User: The target is a DUF1254 domain-containing protein from a Chlamydiota bacterium.

Target sequence: MKKLLSLLLVLMPLTVLAHDVNIYDSYYITWHRYKANFGVEKTFVEFPNRPTETQTNFLKIAYTWDSNILYSFSGYFPPMGNLNPRDFFDNMLCRASDYPYVVLSSAIYEDGDGYWVLDYSSKDMSKNTIVYTRSVVSPFNAYILQAVFPYGYTHHFEYFIDTFKIRCDCDK

Starting minibinder: MEELKKLNEEIDKEMEEILEEFDELLRKVEKVLENEKFGIKDIIDIFSELQRLFAKLYLKQKAKRKREEIERELERE

The predicted pose of the binder on its target:
């Protein structure tokens, strides 16, 4: 016995919009959780798809393209000793303004977990592209998250940046 | 078509340039870690080069996407 209701259920995906379901949450369900190990620290960040990976003994790099944005994560994991995060970030900002880039905004702060963070955006004046960068320094390692996109473009790079987490199996 | 040929040649050149820069970066990272004078400035230099390399990768991927769009249009015809 055929049921007309079964046919309607196949067509019902069109009704999802009626309740203002969070479309961004649905979009991110397909994102890939990338995990990496850096000694006692484990990192997590979500990419829009499975990234291409490359590494040396001391540097891990992951990157992918989606929707006119290039997303990248890099981690440097040989021990750096007691890194002064402020000095590290000040030097990064100095280099971030090397020609042809101009730094549009920057902030250095300590996050809620006690890691030091540098956020900056820079513009390639010759190509009209933006590079948004978040660098995170722990007692052990330095990490960089970047998104490259056209100037005036605002989209999913904020979600990418916000998903980055560090878990330490270290003693307190 | 001459426009497509020029586009493909440009993409090939950009891919070669990017691959050479990746190889140079990887060699630089290995050399830095063999140097007894390795320090925080070297790490900053590596990260700065990574930023520039990913900006160049953006341009490569943009060109690749444009080629794929052209190829799809040709297949529809």

All structures and effects here are computed, not measured experimentally.

The first variant has the binder mutations Y58R and K62T. Y58 packs against target W65, L70, T129, V148 and F149, while K62 grazes W65. Is it predicted to bind less well than the starting baseline?

Expert: Yes, less well. No reliable binding pose emerges. Charged arginine probably suits that largely hydrophobic patch poorly, though K62T may contribute.

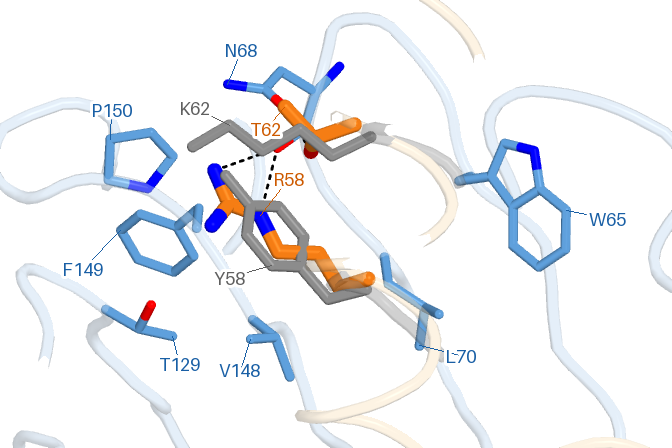
Y58R and K62T near target W65, L70 and F149, with old side chains gray, new ones orange and target residues blue. Throughout, dashed lines are the polar contacts of just the one model drawn; a bond that most other predictions lack is treated as absent in the text.

User: What's the predicted outcome of Q51E with Q61Y? Q51 hydrogen-bonds to target Y120 and touches Q146; Q61 rests on target W65.

Expert: An improvement, so this becomes the baseline. E51 keeps both partners and adds a hydrogen bond to target S122 and contact with V131. Y61 spans target W65 and L70. The carboxylate may suit the two hydroxyls, and the ring may cover more nonpolar surface.

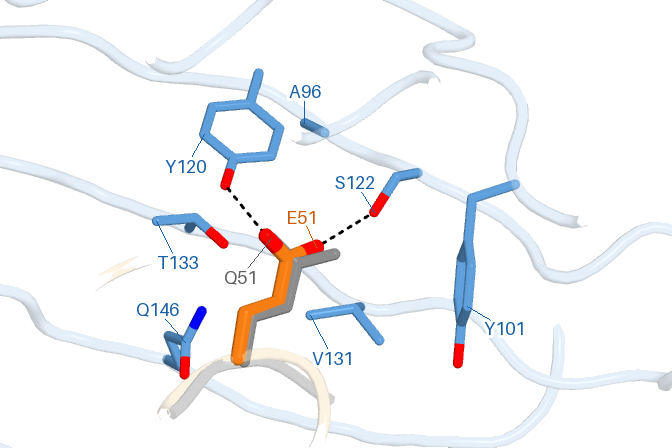
Q51E near target Y120, S122 and Q146.

User: L33 touches target F58, and R65 lies against target W65. Is the L33A, R65E variant predicted to be worse at binding?

Expert: No, it's better, and both mutations stay. A33 still reaches F58, E65 hydrogen-bonds to W65, and binder K62 gains a hydrogen bond to target N68. These polar contacts may explain the gain.

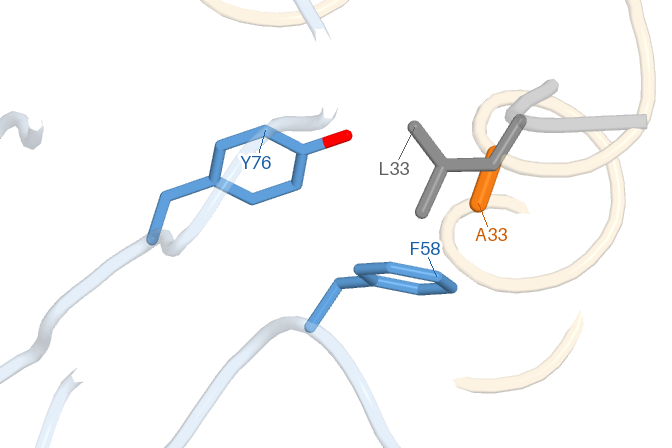
L33A near target F58 and Y76.

User: E51 bonds to target Y120 and S122, and Y61 covers W65 and L70. Do E51D and Y61E tend to improve or spoil predicted binding?

Expert: They spoil it badly, leaving no dependable pose. Aspartate may be too short to reach the hydroxyls, and glutamate puts charge where a ring was packed.

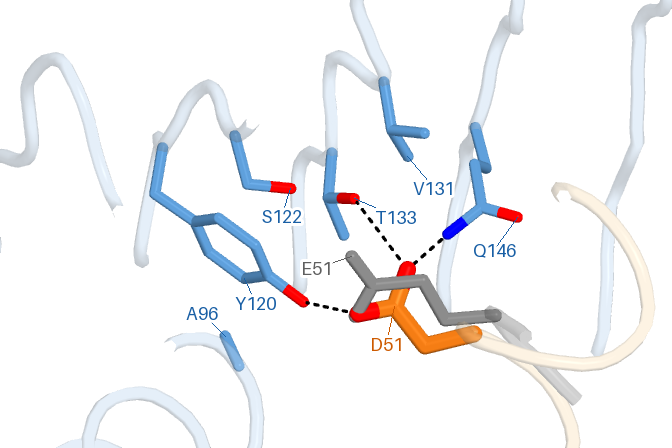
E51D near target Y120 and S122.

User: I43 contacts target Y76, M80 and F88; R52 bonds to target R95's backbone and leans on Y101. With I43Y and R52I, is binding expected to weaken?

Expert: Yes, greatly, and the placement becomes uncertain. Tyrosine may crowd the aromatic patch, while isoleucine cannot make arginine's side-chain hydrogen bond.

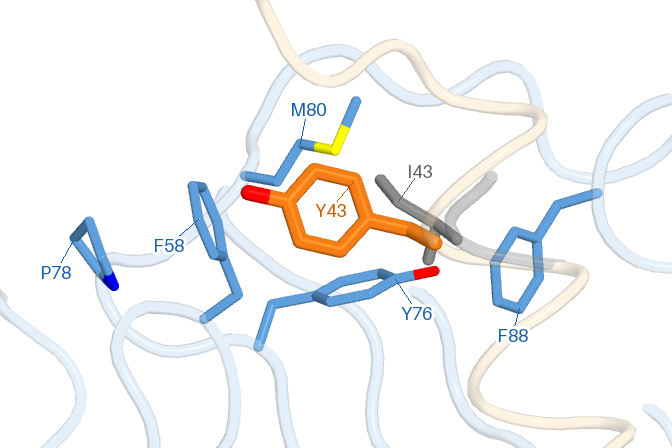
I43Y near target Y76, M80 and F88.

User: What's the computed outcome of I44T with E65L? I44 sits against target F88, N91 and M92, and E65 bonds to target W65.

Expert: A reduction. T44 keeps its neighbors but is more polar. L65 touches W65 without a hydrogen bond, and binder K62 loses target W65 and N68. Binder K41 also approaches the like-charged target R95. Any of these could hurt.

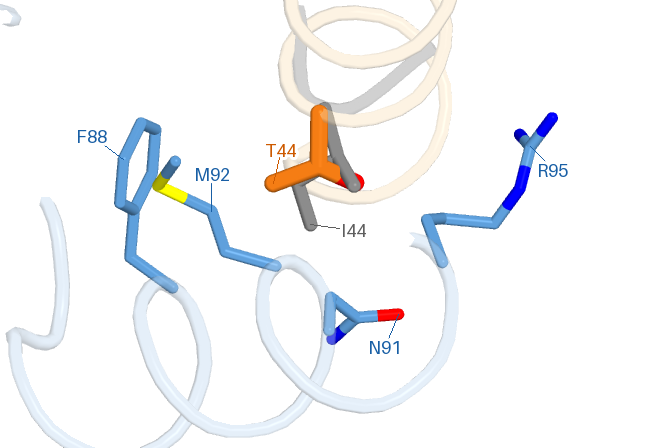
I44T near target F88, N91 and M92.

User: I44 has those same partners, and L57 rests on target Y63 and L70. Is I44L with L57A modelled as worse than the baseline?

Expert: Yes, far worse, with no trustworthy pose. Leucine branches differently from isoleucine and may fit poorly, while alanine probably gives up hydrophobic packing.

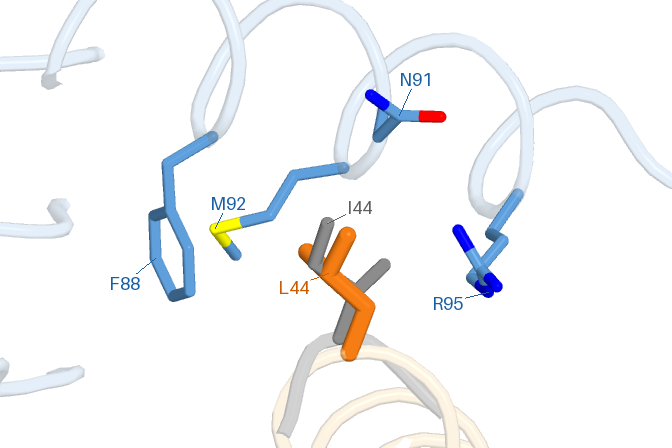
I44L near target F88, N91 and M92.

User: Binder L59 touches target K127, and Y61 covers target W65 and L70. Would L59M and Y61H help or harm predicted binding?

Expert: They harm it greatly. M59 retains K127, but H61 touches only W65. The smaller, more polar ring may cover the patch less well, though that loss hardly explains so large a drop.

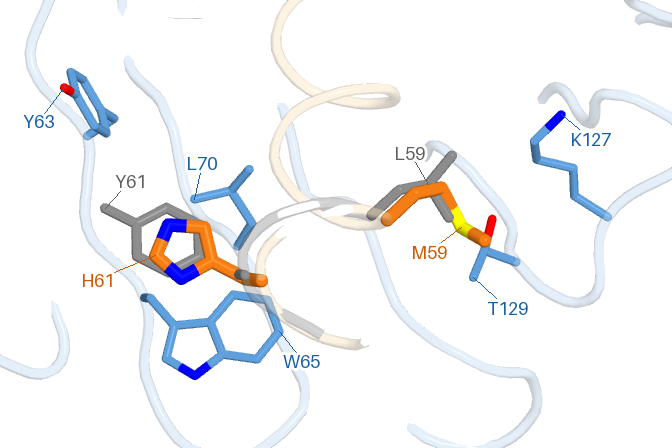
Y61H and L59M near target W65, L70 and K127.

User: E30 touches target T56, and F47 nestles among target Y76, F88, M92, A142 and I144. Are E30L and F47H predicted to weaken binding?

Expert: Yes, they are. L30 still meets T56, but H47 keeps only M92 and I144. Binder S48 gains a hydrogen bond to target R95, which apparently doesn't compensate. The pocket probably prefers a nonpolar ring.

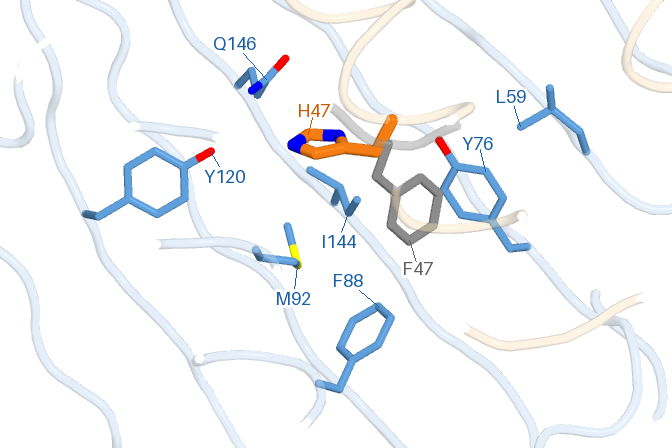
F47H near target Y76, F88, M92 and I144.

User: What's the modelled outcome of V32L with K62L? V32 has no persistent target contact, while K62 touches target W65 and bonds to N68.

Expert: No meaningful shift, so the baseline stands. L32 also lacks a stable contact, and L62 keeps W65. The N68 bond seems dispensable, although binder L26 newly touches target L59 and could offset its loss.

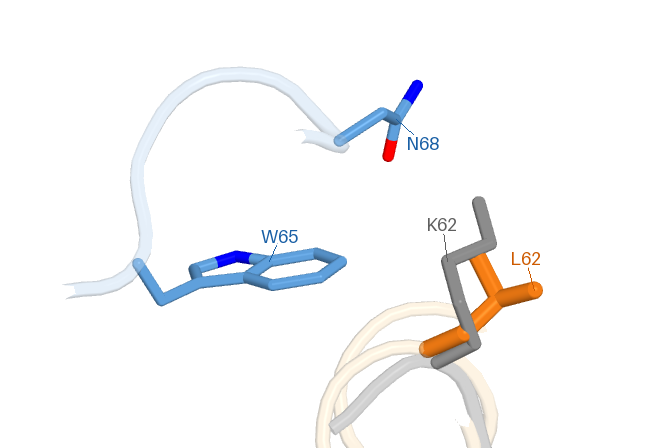
K62L near target W65 and N68.

User: E30 lies against target T56, and K62 meets W65 and N68. Is the E30Y, K62Y variant expected to be worse?

Expert: Yes, worse. Y30 loses steady contact, Y62 only brushes W65 and N68, and binder Y58 loses target F149. Neither bulky ring seems to find a useful seat.

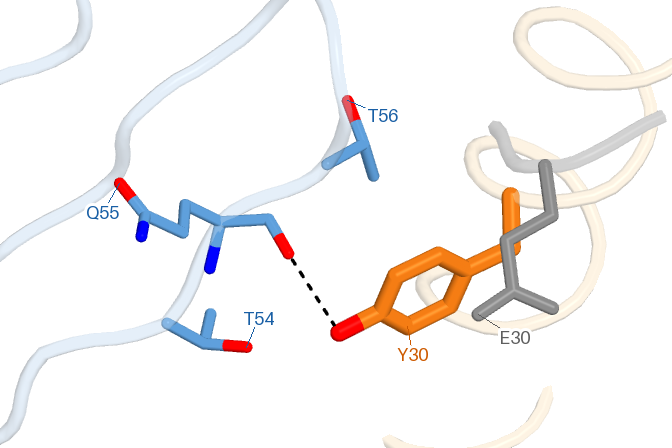
E30Y near target T54, Q55 and T56, with the old binder overlaid on the new pose.

User: D45 forms a salt bridge with target R95, and binder L59 touches target K127. Do D45Y and L59A improve or spoil computed binding?

Expert: They spoil it severely, and no convincing pose remains. Tyrosine cannot form the salt bridge, a plausible cause, but alanine may also lose useful contact.

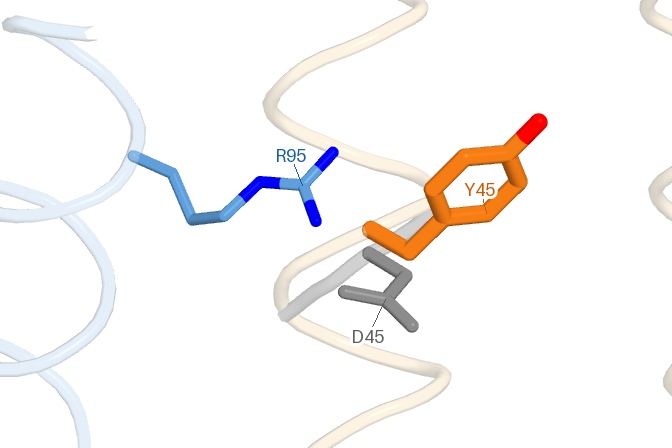
D45Y near target R95.

User: E30 touches target T56, and I44 meets F88, N91 and M92. With E30D and I44V, is predicted binding weaker?

Expert: No, it's stronger, and this is the new baseline. D30 hydrogen-bonds to target T56 and the backbone of N57, so the shorter acid may fit that loop better. V44 keeps isoleucine's partners. Unlike threonine or leucine, it is both nonpolar and beta-branched, which may matter here.

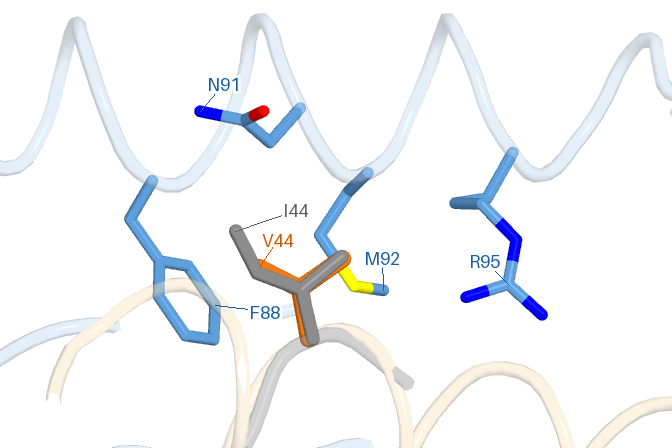
I44V near target F88, N91 and M92.

User: What's the predicted outcome of V29A with I43V? V29 contacts target L59 and Y76, and I43 contacts target Y76 and F88.

Expert: An improvement, and both carry forward. Those contacts survive, while the backbones of binder A29 and L26 gain hydrogen bonds to target Y76 and T56, respectively. Smaller side chains may let the first helix settle closer.

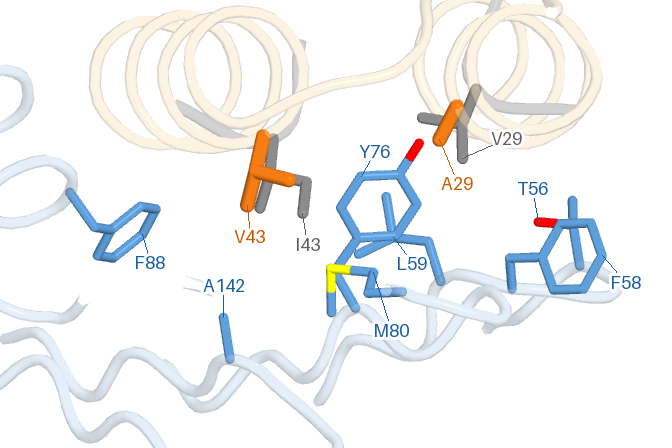
I43V and V29A near target T56, L59, Y76 and F88.

User: F54 lies on target Y63, L70 and S72, and binder L59 on target K127. Is F54I with L59D modelled to bind worse?

Expert: No, they're comparable, and the baseline stays. D59 forms a salt bridge with K127, but I54 loses Y63 and binder L26 loses its backbone bond to target T56. Gains and losses may cancel.

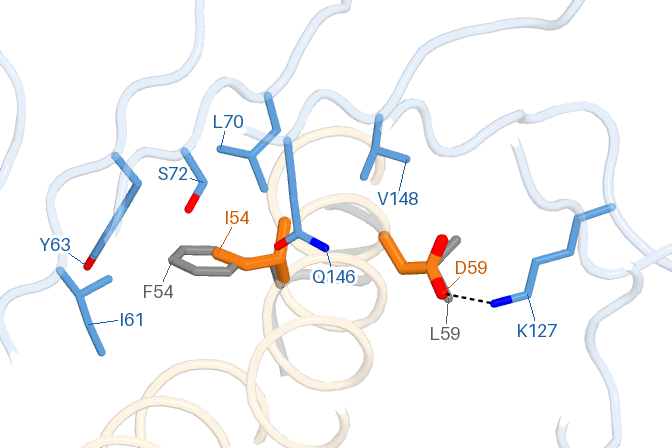
F54I and L59D near target Y63, L70, S72 and K127.

User: A29 touches target L59 and bonds to Y76, while L50 rests on target I61. Would A29G and L50Y help or harm predicted binding?

Expert: They harm it greatly, leaving no credible pose. Glycine may loosen the helix, and tyrosine may be too large beside I61.

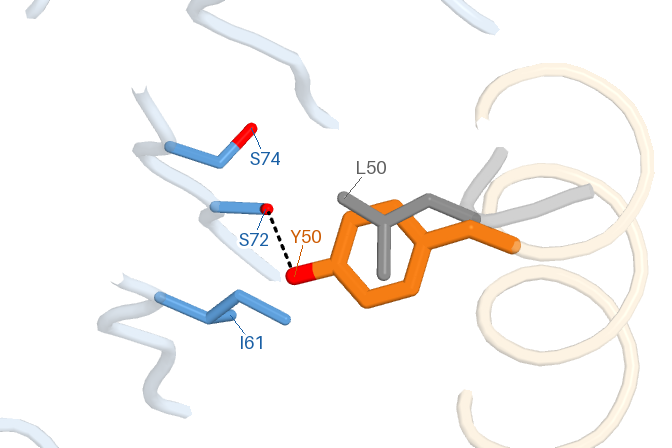
L50Y near target I61, S72 and S74.

User: Which design is best overall, and what does this target want?

Expert: The best combines V29A, E30D, L33A, I43V, I44V, Q51E, Q61Y and R65E. It has a confidently modelled interface and is predicted to bind far better than the start.

Best design: MEELKKLNEEIDKEMEEILEEFDELLRKADKVAENEKFGIKDVVDIFSELERLFAKLYLKYKAKEKREEIERELERE

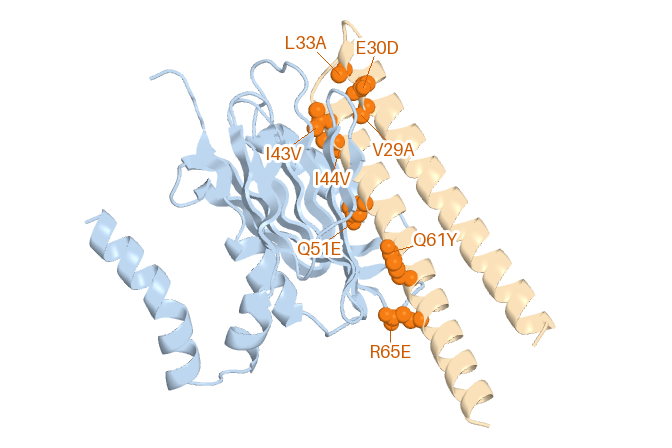
The final complex, with the target pale blue, the binder pale orange and mutated side chains as orange spheres.

Expert: Mutations came in pairs, so individual roles are inferred. The predictions favor a hydrophobic face on the binder's second helix: compact V43 and V44 against target F88, F47 between target Y76 and I144, L50 on target I61, and L57, Y58 and Y61 around target L70.

They also favor well-placed polar groups: binder D30 at target T56 and N57, D45 and R52 at target R95, E51 at target Y120, and E65 at target W65. Alanines at binder positions 29 and 33 suit the first helix.

The predictions argue against tyrosine at binder positions 43 or 50, glycine at 29, charged or more polar replacements at 44, 47, 58 or 61, shortening E51, and giving up the D45 salt bridge.